Student: The target is a bacterial CdiA-CT RNase A domain-containing protein from Microcoleaceae, or possibly one domain of it: MTDFTNITPGGGLTAHESAGGHTLARHVDLTETELANRLATQITLPRASSFLNREIAEQAISDAINANQTQITNWLSGNSSRLQINHTATNPIGVTLTRGAPSTVPDHNLQILFRRDSTLRLGYYILTAYPEP

The starting binder is an antibody Fv: VH: DVQLQESGPSLVKPSQTLSLTCSVTGDSIADQDWSWIRKFPGNRLEYMGFVDEYDLGYYNPSLKSRISITRDTSKNQYYLDLNSVTTEDTATYYCANLDKGYWGQGTLVTVSA VL: DIVLTQSPATLSVTPGNSVSLSCRASQSVSNNLHWYQQKSHESPRLLIKYASQSLSGIPSRFSGSGSGTDFTLSINSVETEDFGMYFCQQFLTEPITFGGGTKLEIK

Here is the predicted structure of the unmutated complex.
């Protein structure tokens, strides 16, 4: 487990990945070539994106959770298995490659998909998170 | 060999929900994108949408809130629900994995009073 | 939506002759175009990926060319098993769209 000063609730993205998440593997610190390769193999995917690095991903996700705490709390008191939230950062947090585009563009927005898991202390884990323009 | 097989009713009345199943053999559905496409009389094809590895559905805006695509990995099946059908929804419906080029043989669904 | 216009709608050919099938896009799709064959009551069969990429198991008489808006599927020396429907598919711009098809039939 990597120690970060501003880490995603629940023990950071590594802990969420151990629970079943995919954010680090699919959306963190990927090169433009890696994003292009993903588009080449998944023709249903119109865009591929990555947070600039892990520190930025952890911070941006933590900020999004803090800004949406009421929505998350309300969701946890219900029965739905999943929740999706979005958040807008003030500075670029990632890059997006759109199919057919010559290069990536900077991202200020992110999406987080939560999955309910009552066995975890938080009651959820982050299934995936990704930046978007 | 991977095979996709559509199943469900061949006749649906207007205003009802059209529900189809795609059964997949020879590969797991768990880590891939799974699509529905339909072919209208006159050979026009329409991409309807897909369900991803996170159980999220992505839909053609032309179908908006009428469509739902879901899956059940324990049965290795995925599903189409199309609400509030009209006679204009009469078509041959295909399940497909467009990334790998796998398609079912299609099932004709007629919407008629 | 990107419209793919295929021409001709029907193409009659004597086996042994060569043919070309056209697919024109309403705006550029770069090379994000696939070609399919579908025979009556069968599943569509992927023939050509990314406008021109050949596939294992597809006879070499099938080839594709073009980029941008104008695409061609060529069948060199048509065989009797080649008769059926051919359609193109673009995946550059959502939603994915398909051409109206060309029916290849015996003359």
């Amino acid at each position: 487990m990597t120690d970060f000063t501003n880490i995603t609730p629940g023990g950071g993205l590594t802990a969420h990945e151990s629970a079943g998440g995919h954010t680090l593997a699919r959306h963190v610190d990927l090169t433009e070539t890696e994003l292009a390769n993903r588009l080449a193999t998944q023709i249903t995917l119109p865009r591929a994106s990555s947070f600039l690095n892990r520190e930025i991903a952890e911070q941006a996700i933590s900020d999004a959770i803090n800004a949406n705490q009421t929505q998350i709390t309300n969701w946890l008191s219900g029965n739905s298995s999943r929740l999706q939230i979005n958040h807008t950062a003030t500075n670029p947090i990632g890059v997006t490659l759109t199919r057919g585009a010559p290069s990536t563009v900077p991202d200020h927005n992110l999406q987080i998909l939560f999955r309910r898991d009552s066995t975890l202390r938080l009651g959820y884990y982050i299934l995936t998170a990704y930046p978007e323009p | 060999d991977v095979q996709l097989q559509e199943s469900g009713p061949s006749l649906v009345k207007p205003s009802q929900t059209l529900s189809l199943t795609c059964s997949v053999t020879g590969d797991s559905i768990a880590d891939q994108d799974w699509s529905w496409i339909r072919k209208f009389p006159g050979n026009r094809l329409e991409y309807m949408g897909f369900v991803d590895e996170y159980d999220l559905g992505y839909y053609n805006p032309s179908l908006k809130s009428r469509i739902s695509i879901t899956r059940d990995t324990s049965k290795n099946q995925y599903y189409l629900d199309l609400n509030s059908v009209t006679t204009e929804d009469t078509a041959t419906y295909y399940c497909a994995n467009l990334d790998k080029g796998y398609w079912g043989q299609g099932t004709l669904v007629t919407v008629s009073a | 939506d990107i419209v793919l216009t295929q021409s001709p709608a029907t193409l009659s050919v004597t086996p042994g002759n060569s043919v070309s099938l056209s697919c024109r896009a309403s705006q550029s799709v770069s090379n994000n175009l696939h070609w399919y064959q579908q025979k009556s009551h069968e599943s569509p069969r992927l023939l050509i990926k990314y406008a021109s990429q050949s596939l294992s198991g597809i006879p070499s008489r099938f080839s594709g060319s073009g980029s941008g808006t104008d695409f061609t599927l060529s069948i060199n020396s048509v065989e009797t098993e080649d008769f059926g429907m051919y359609f193109c598919q673009q995946f550059l711009t959502e939603p994915i769209t398909f051409g109206g098809g060309t029916k290849l039939e015996i003359k």

With its heavy chain (HC) and light chain (LC) each numbered sequentially, where does it sit?

Tutor: HC and LC residues surround a target loop running from Gln42 to Pro46. HC CDR2 reaches a second patch, where the target's Leu113, Leu127 and Thr128 lie near His22, Arg26, Arg82 and Arg115, while the LC meets the target's Arg99. All structures and binding effects here are computed estimates that experiments would have to confirm.

Student: Each candidate is compared with the incumbent, the best design so far. What does LC Asn32Glu do?

Tutor: Asn32, in CDR1, rests against the target's Arg99. The mutation is predicted to be tolerated, with no real change, so the incumbent stays. Glu adds a salt bridge to Arg99, but the cost of shedding water may offset the attraction.

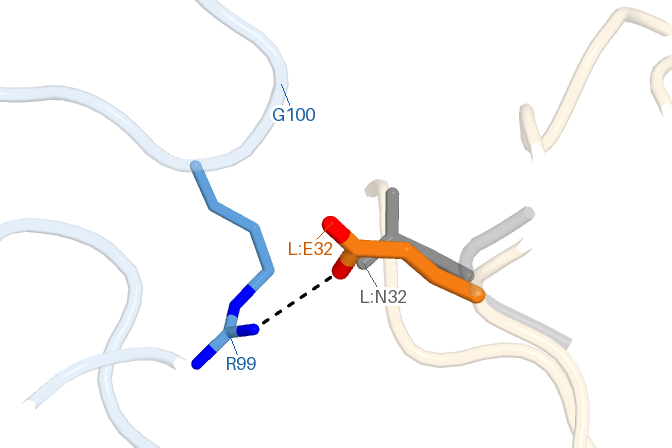
LC Asn32Glu near the target's Arg99 and Gly100, with the old side chain gray, the new one orange and target residues blue. The close-ups each come from a single predicted structure, whose polar contacts are dashed; the text goes by what most predictions agree on, which may be fewer bonds.

Student: And LC Ile96Val?

Tutor: Ile96, in CDR3, grazes the target's Ile43 and Thr44. Shortening it is predicted to be damaging, and it is dropped. Val makes no steady contact, suggesting that even this marginal reach is useful.

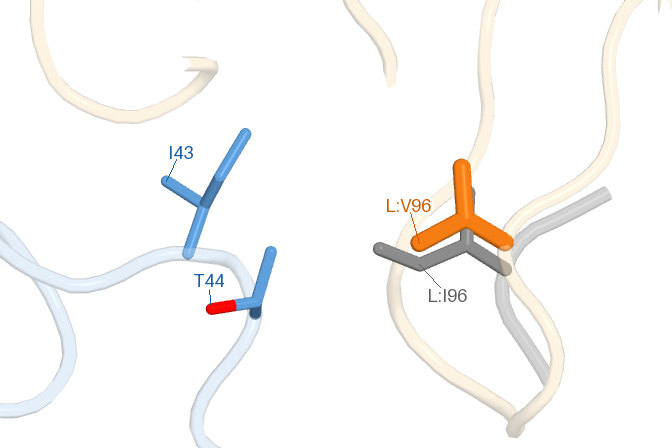
LC Ile96Val beside the target's Ile43 and Thr44.

Student: What about LC Glu94His?

Tutor: Glu94, also in CDR3, lies against the target's Pro46 and forms a salt bridge with its Arg47. This candidate is predicted to be advantageous and becomes the incumbent. His gives up the bridge but hydrogen-bonds to the Thr44 backbone and fits against Thr44 and Pro46. A ring that both packs and bonds probably suits this loop better than a flexible charge.

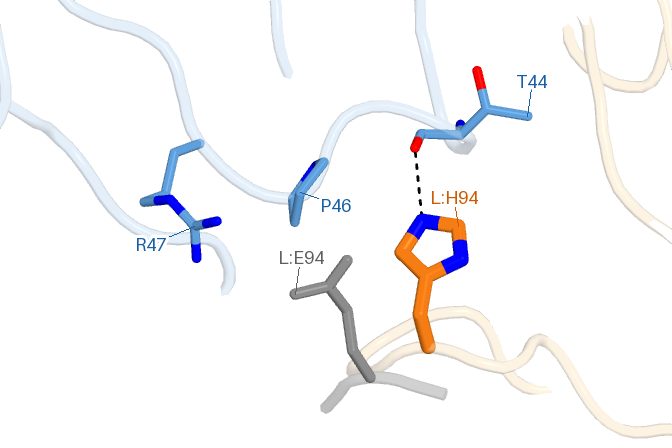
LC Glu94His with the target's Thr44, Pro46 and Arg47.

Student: How does HC Phe50Ala with LC Tyr50Pro fare?

Tutor: Both are in CDR2. Phe50 leans on the target's Thr44, and Tyr50 touches its Ala40 and hydrogen-bonds to that backbone. The pair is predicted to be severely damaging and is discarded. Neither replacement holds a contact, and HC Asp33 loses its packing on Thr44. Uncovering Thr44 may be costly, but this candidate cannot separate the mutations.

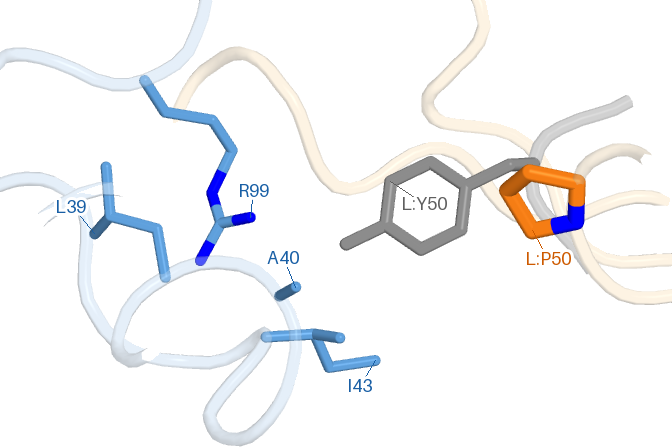
LC Tyr50Pro with the target's Leu39, Ala40, Ile43 and Arg99.

Student: Take HC Asp33Gly/Phe50Met.

Tutor: Asp33, in CDR1, hydrogen-bonds to the target's Gln42 and Thr44 and, like Phe50, packs against Thr44. The prediction is damaging, so both residues stay. Met still reaches Thr44, but Gly only brushes Gln42. HC Asp31 and Glu53 lose their salt bridges to the target's Arg26, while HC Asp52 gains one to its Arg38, suggesting that the loops settle differently.

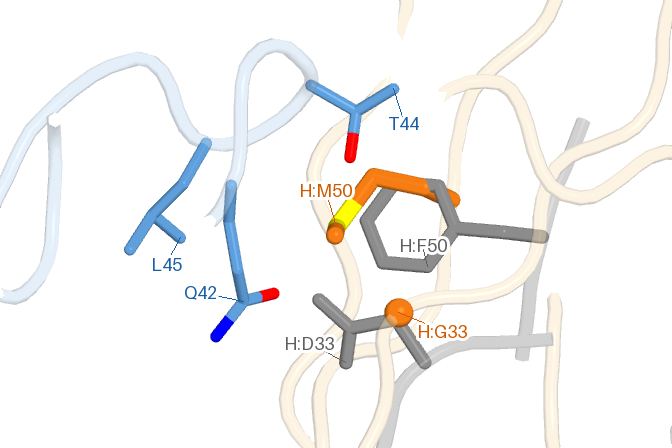
HC Asp33Gly/Phe50Met near the target's Gln42, Thr44 and Leu45.

Student: What happens with HC Asp99Gly and LC Phe91Leu?

Tutor: These are CDR3 residues. Asp99 touches the target's Thr41 and Gln42 and hydrogen-bonds to its Ile43 backbone, while Phe91 spans the target's Ile43 and Arg99. Together the mutations are predicted to be very damaging, and neither is kept. Gly loses the hydrogen bond, and Leu retains only Ile43. Either loss could loosen the hold on the loop.

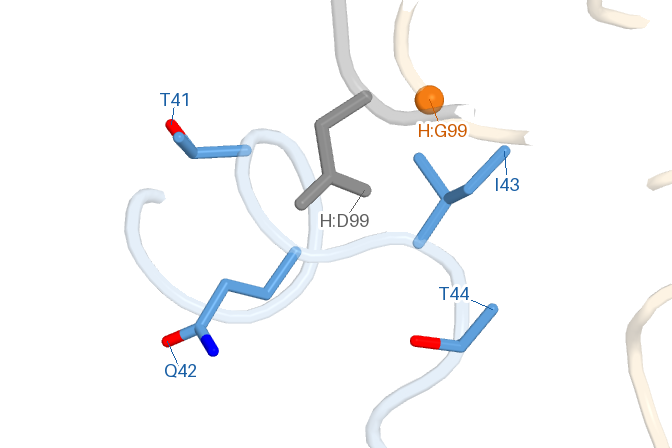
HC Asp99Gly beside the target's Thr41 through Thr44.

Student: And LC His94Glu/Ile96Leu?

Tutor: His94 holds the target's Thr44 and Pro46, and Ile96 just reaches Thr44. The incumbent stands, as this pair is predicted to be damaging. Glu keeps only Pro46, and Leu has no steady contact. Undoing the earlier gain at 94 could explain the result, leaving Leu's share unknown.

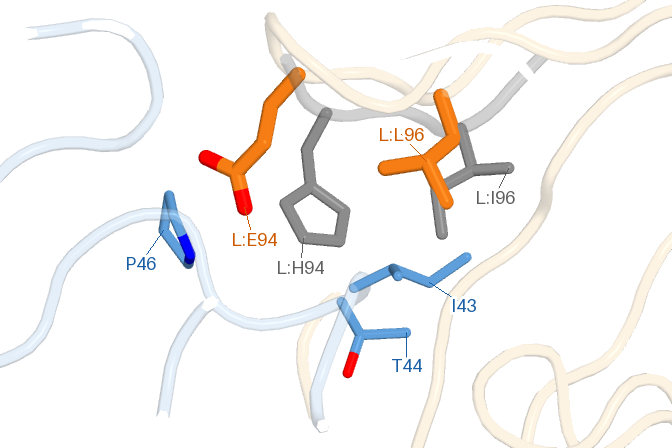
LC His94Glu/Ile96Leu with the target's Ile43, Thr44 and Pro46.

Student: What about HC Asp99Arg?

Tutor: Asp99 lies along the target's Thr41, Gln42 and Ile43. Reversing its charge is predicted to be severely damaging, so Asp remains. Arg touches Thr41 and bonds to its backbone but abandons Gln42 and Ile43, and HC Tyr54 loses hydrogen bonds at the second patch. Arg is probably too long, and it cannot accept a hydrogen bond from a backbone NH as Asp can.

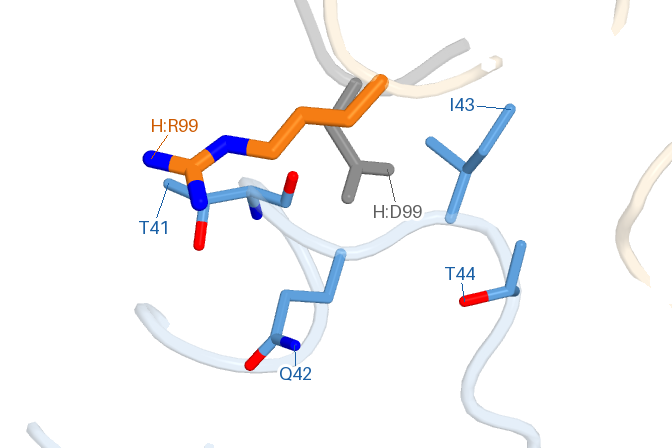
HC Asp99Arg against the target's Thr41 through Thr44.

Student: How about HC Tyr54Phe?

Tutor: Tyr54, in CDR2, nestles against the target's His22, Leu127 and Thr128, hydrogen-bonding to Thr128 and, through its own backbone, to Arg82. Removing the hydroxyl is predicted to be tolerated but brings no gain, so Tyr stays. Phe loses the Thr128 bond, keeps the rest and adds the target's Leu113. The hydroxyl appears dispensable.

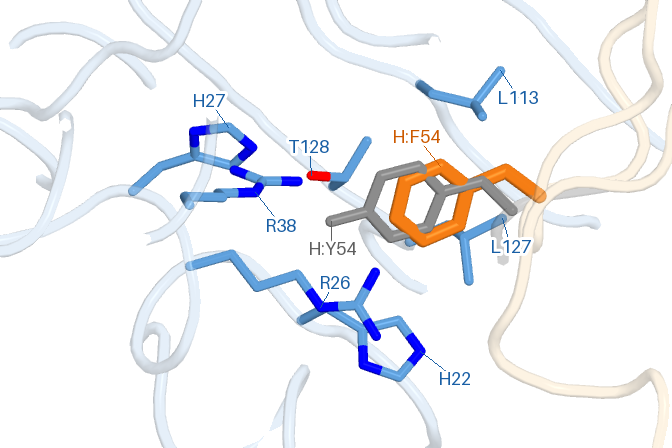
HC Tyr54Phe among the target's His22, Leu113, Leu127 and Thr128.

Student: What of HC Leu56Glu/Asp99Thr?

Tutor: Leu56, in CDR2, meets the target's Leu113, and Asp99 holds its Thr41 to Ile43 stretch. This candidate is predicted to be damaging and is set aside. Thr preserves Asp's contacts, while Glu trades Leu113 for a salt bridge to the target's Arg82. Lost hydrophobic packing could be responsible, as could the missing charge at 99.

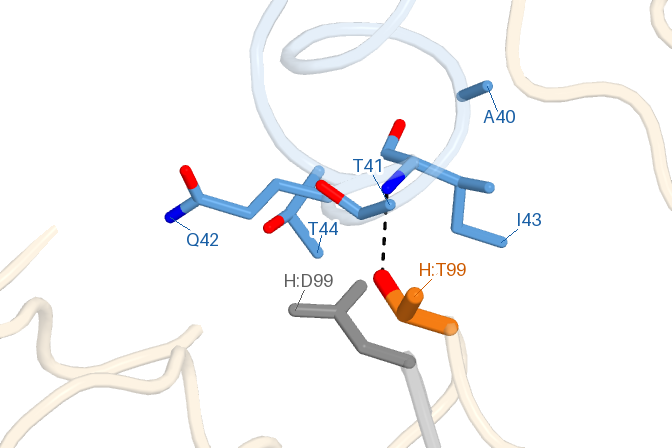
HC Asp99Thr along the target's Ala40 through Thr44.

Student: And LC His94Ser/Ile96Phe?

Tutor: His94 bonds to the target's Thr44 backbone and covers Pro46, with Ile96 at the edge of Thr44. Replacing both is predicted to be highly damaging, and the incumbent holds. Phe packs on Thr44, but Ser makes no steady contact. The new ring evidently does not make up for losing His, and its bulk might add strain.

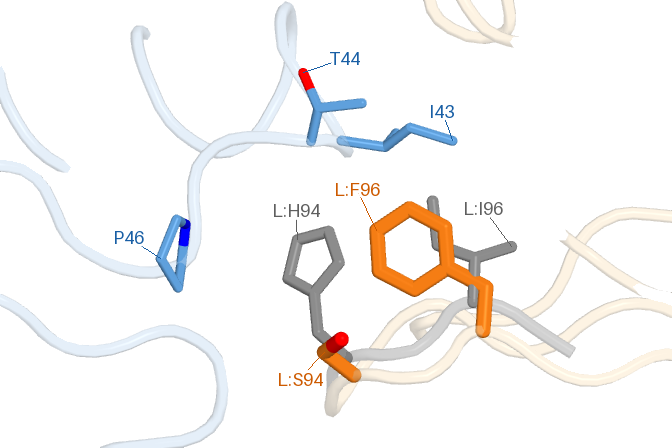
LC His94Ser/Ile96Phe near the target's Ile43, Thr44 and Pro46.

Student: How does HC Leu98Phe with LC Phe91Tyr do?

Tutor: Leu98, in CDR3, touches the target's Ile43, and Phe91 touches its Ile43 and Arg99. The combination is predicted to be severely damaging and goes no further. Both replacements keep those contacts, and Phe98 adds Thr44, although LC His94 loses its packing there. The contacts hardly explain so large a drop; crowding is one possibility.

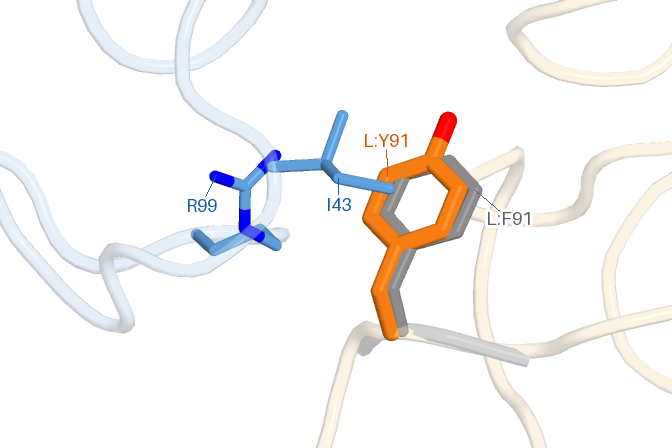
LC Phe91Tyr with the target's Ile43 and Arg99.

Student: What about HC Asp33Asn with LC Tyr50Pro?

Tutor: Asp33 hydrogen-bonds to the target's Gln42 and Thr44, and Tyr50 to its Ala40 backbone. This pairing is predicted to be advantageous, making it the incumbent. Asn only packs on Thr44 and Pro has no steady contact, but HC Asp99 gains hydrogen bonds to Thr44's side chain and backbone. Removing a nearby negative charge may let Asp99 settle there, though neither mutation is isolated. Since Pro50 is acceptable here, HC Phe50Ala becomes the likelier cause of the earlier loss.

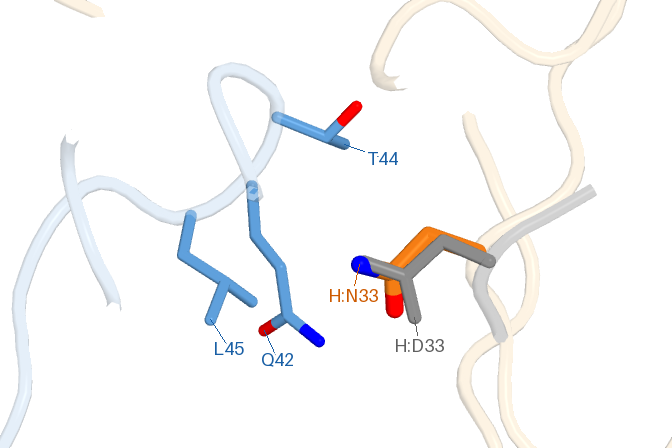
HC Asp33Asn beside the target's Gln42, Thr44 and Leu45.

Student: And HC Tyr54Asp with LC Ile96Met?

Tutor: In this incumbent, Tyr54 packs against the target's His22, Leu127 and Thr128, while Ile96 has no steady contact. The mutations are predicted to be advantageous, and both carry forward. Asp hydrogen-bonds to His22 and still touches Leu127 and Thr128, and Met reaches Thr44. An acid may suit this arginine-rich patch, and flexible Met may fill a gap, but the credit cannot be divided.

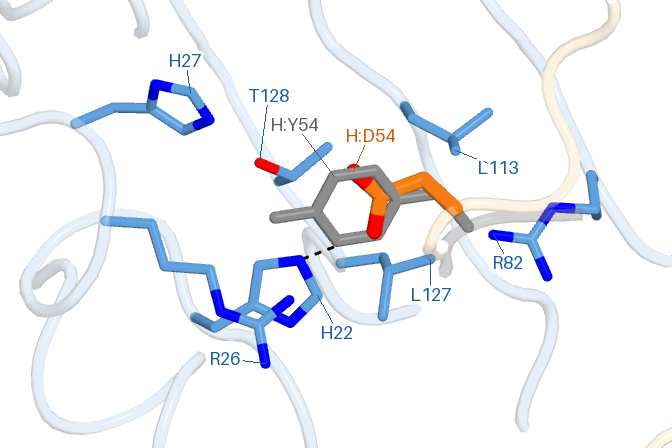
HC Tyr54Asp among the target's His22, Arg26, Leu127 and Thr128.

Student: What does HC Asp54Glu/Leu56His do?

Tutor: Asp54 bonds to the target's His22 and touches its Leu127 and Thr128; Leu56 rests on its Leu113 and Tyr130. A damaging effect is predicted, so neither is adopted. Glu bonds to Thr128 but loses His22 and Leu127. His56 keeps Tyr130 and bonds to the target's Gln84 but leaves Leu113. The new polar contacts apparently fail to repay these losses.

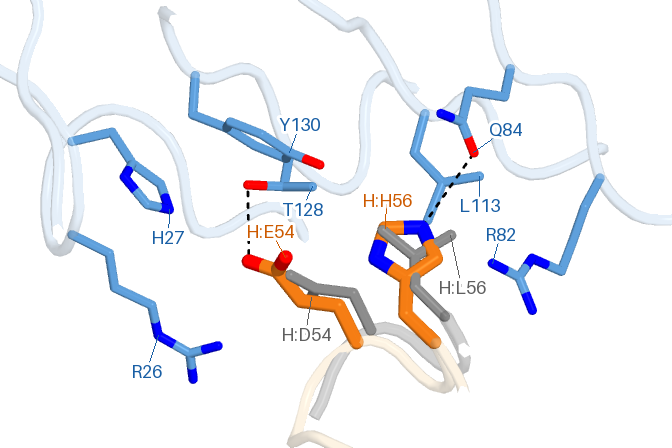
HC Asp54Glu/Leu56His near the target's Gln84, Leu113, Thr128 and Tyr130.

Student: And HC Asp99Ser?

Tutor: Asp99 now touches the target's Gln42 and hydrogen-bonds to its Ile43 backbone and to both the backbone and side chain of Thr44. Ser is predicted to be damaging, so Asp stays. Only the Ile43 bond survives. One hydroxyl probably cannot replace a carboxylate that serves several partners.

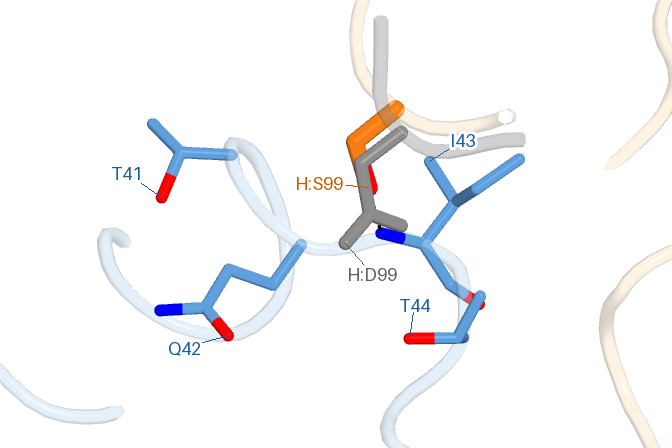
HC Asp99Ser beside the target's Thr41 through Thr44.

Student: Which design comes out best overall?

Tutor: It carries HC Asp33Asn/Tyr54Asp and LC Tyr50Pro/Glu94His/Ile96Met, and is predicted to be strongly advantageous over the start, with a confidently modelled interface: VH: DVQLQESGPSLVKPSQTLSLTCSVTGDSIADQNWSWIRKFPGNRLEYMGFVDEDDLGYYNPSLKSRISITRDTSKNQYYLDLNSVTTEDTATYYCANLDKGYWGQGTLVTVSA VL: DIVLTQSPATLSVTPGNSVSLSCRASQSVSNNLHWYQQKSHESPRLLIKPASQSLSGIPSRFSGSGSGTDFTLSINSVETEDFGMYFCQQFLTHPMTFGGGTKLEIK

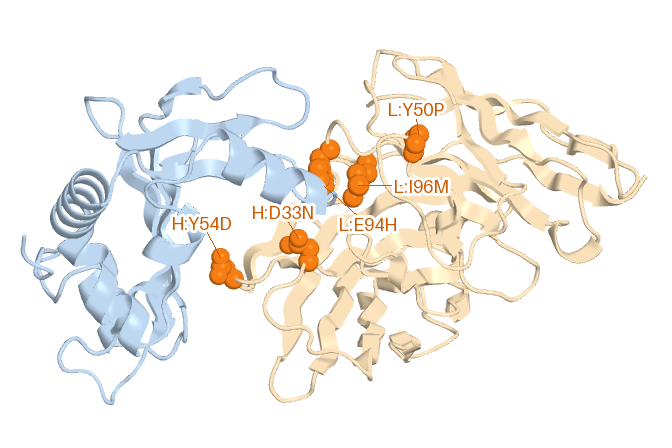
The whole final complex, with the target pale blue, the binder pale orange and side chains that differ from the start as orange spheres.

Student: So what does this target want from a binder?

Tutor: The predictions favor a close fit around its Gln42 to Pro46 loop. The clearest preferences are Asp at HC 99 and His at LC 94, both hydrogen-bonding to that backbone. HC Asn33, HC Phe50 and LC Met96 pack around Thr44, and LC Phe91 spans the target's Ile43 and Arg99, though support for these comes from paired mutations.

At the second patch, the favored design places acidic HC Asp31 and Glu53 against the target's Arg26, Asp54 at its His22, and hydrophobic Leu56 on its Leu113 and Tyr130.

The predictions argue against Arg or Ser at HC 99 and Val at LC 96. More tentatively, they disfavor Ala at HC 50, polar residues at HC 56, and enlarging HC 98 and LC 91 together. An added salt bridge alone is no reason to expect tighter binding.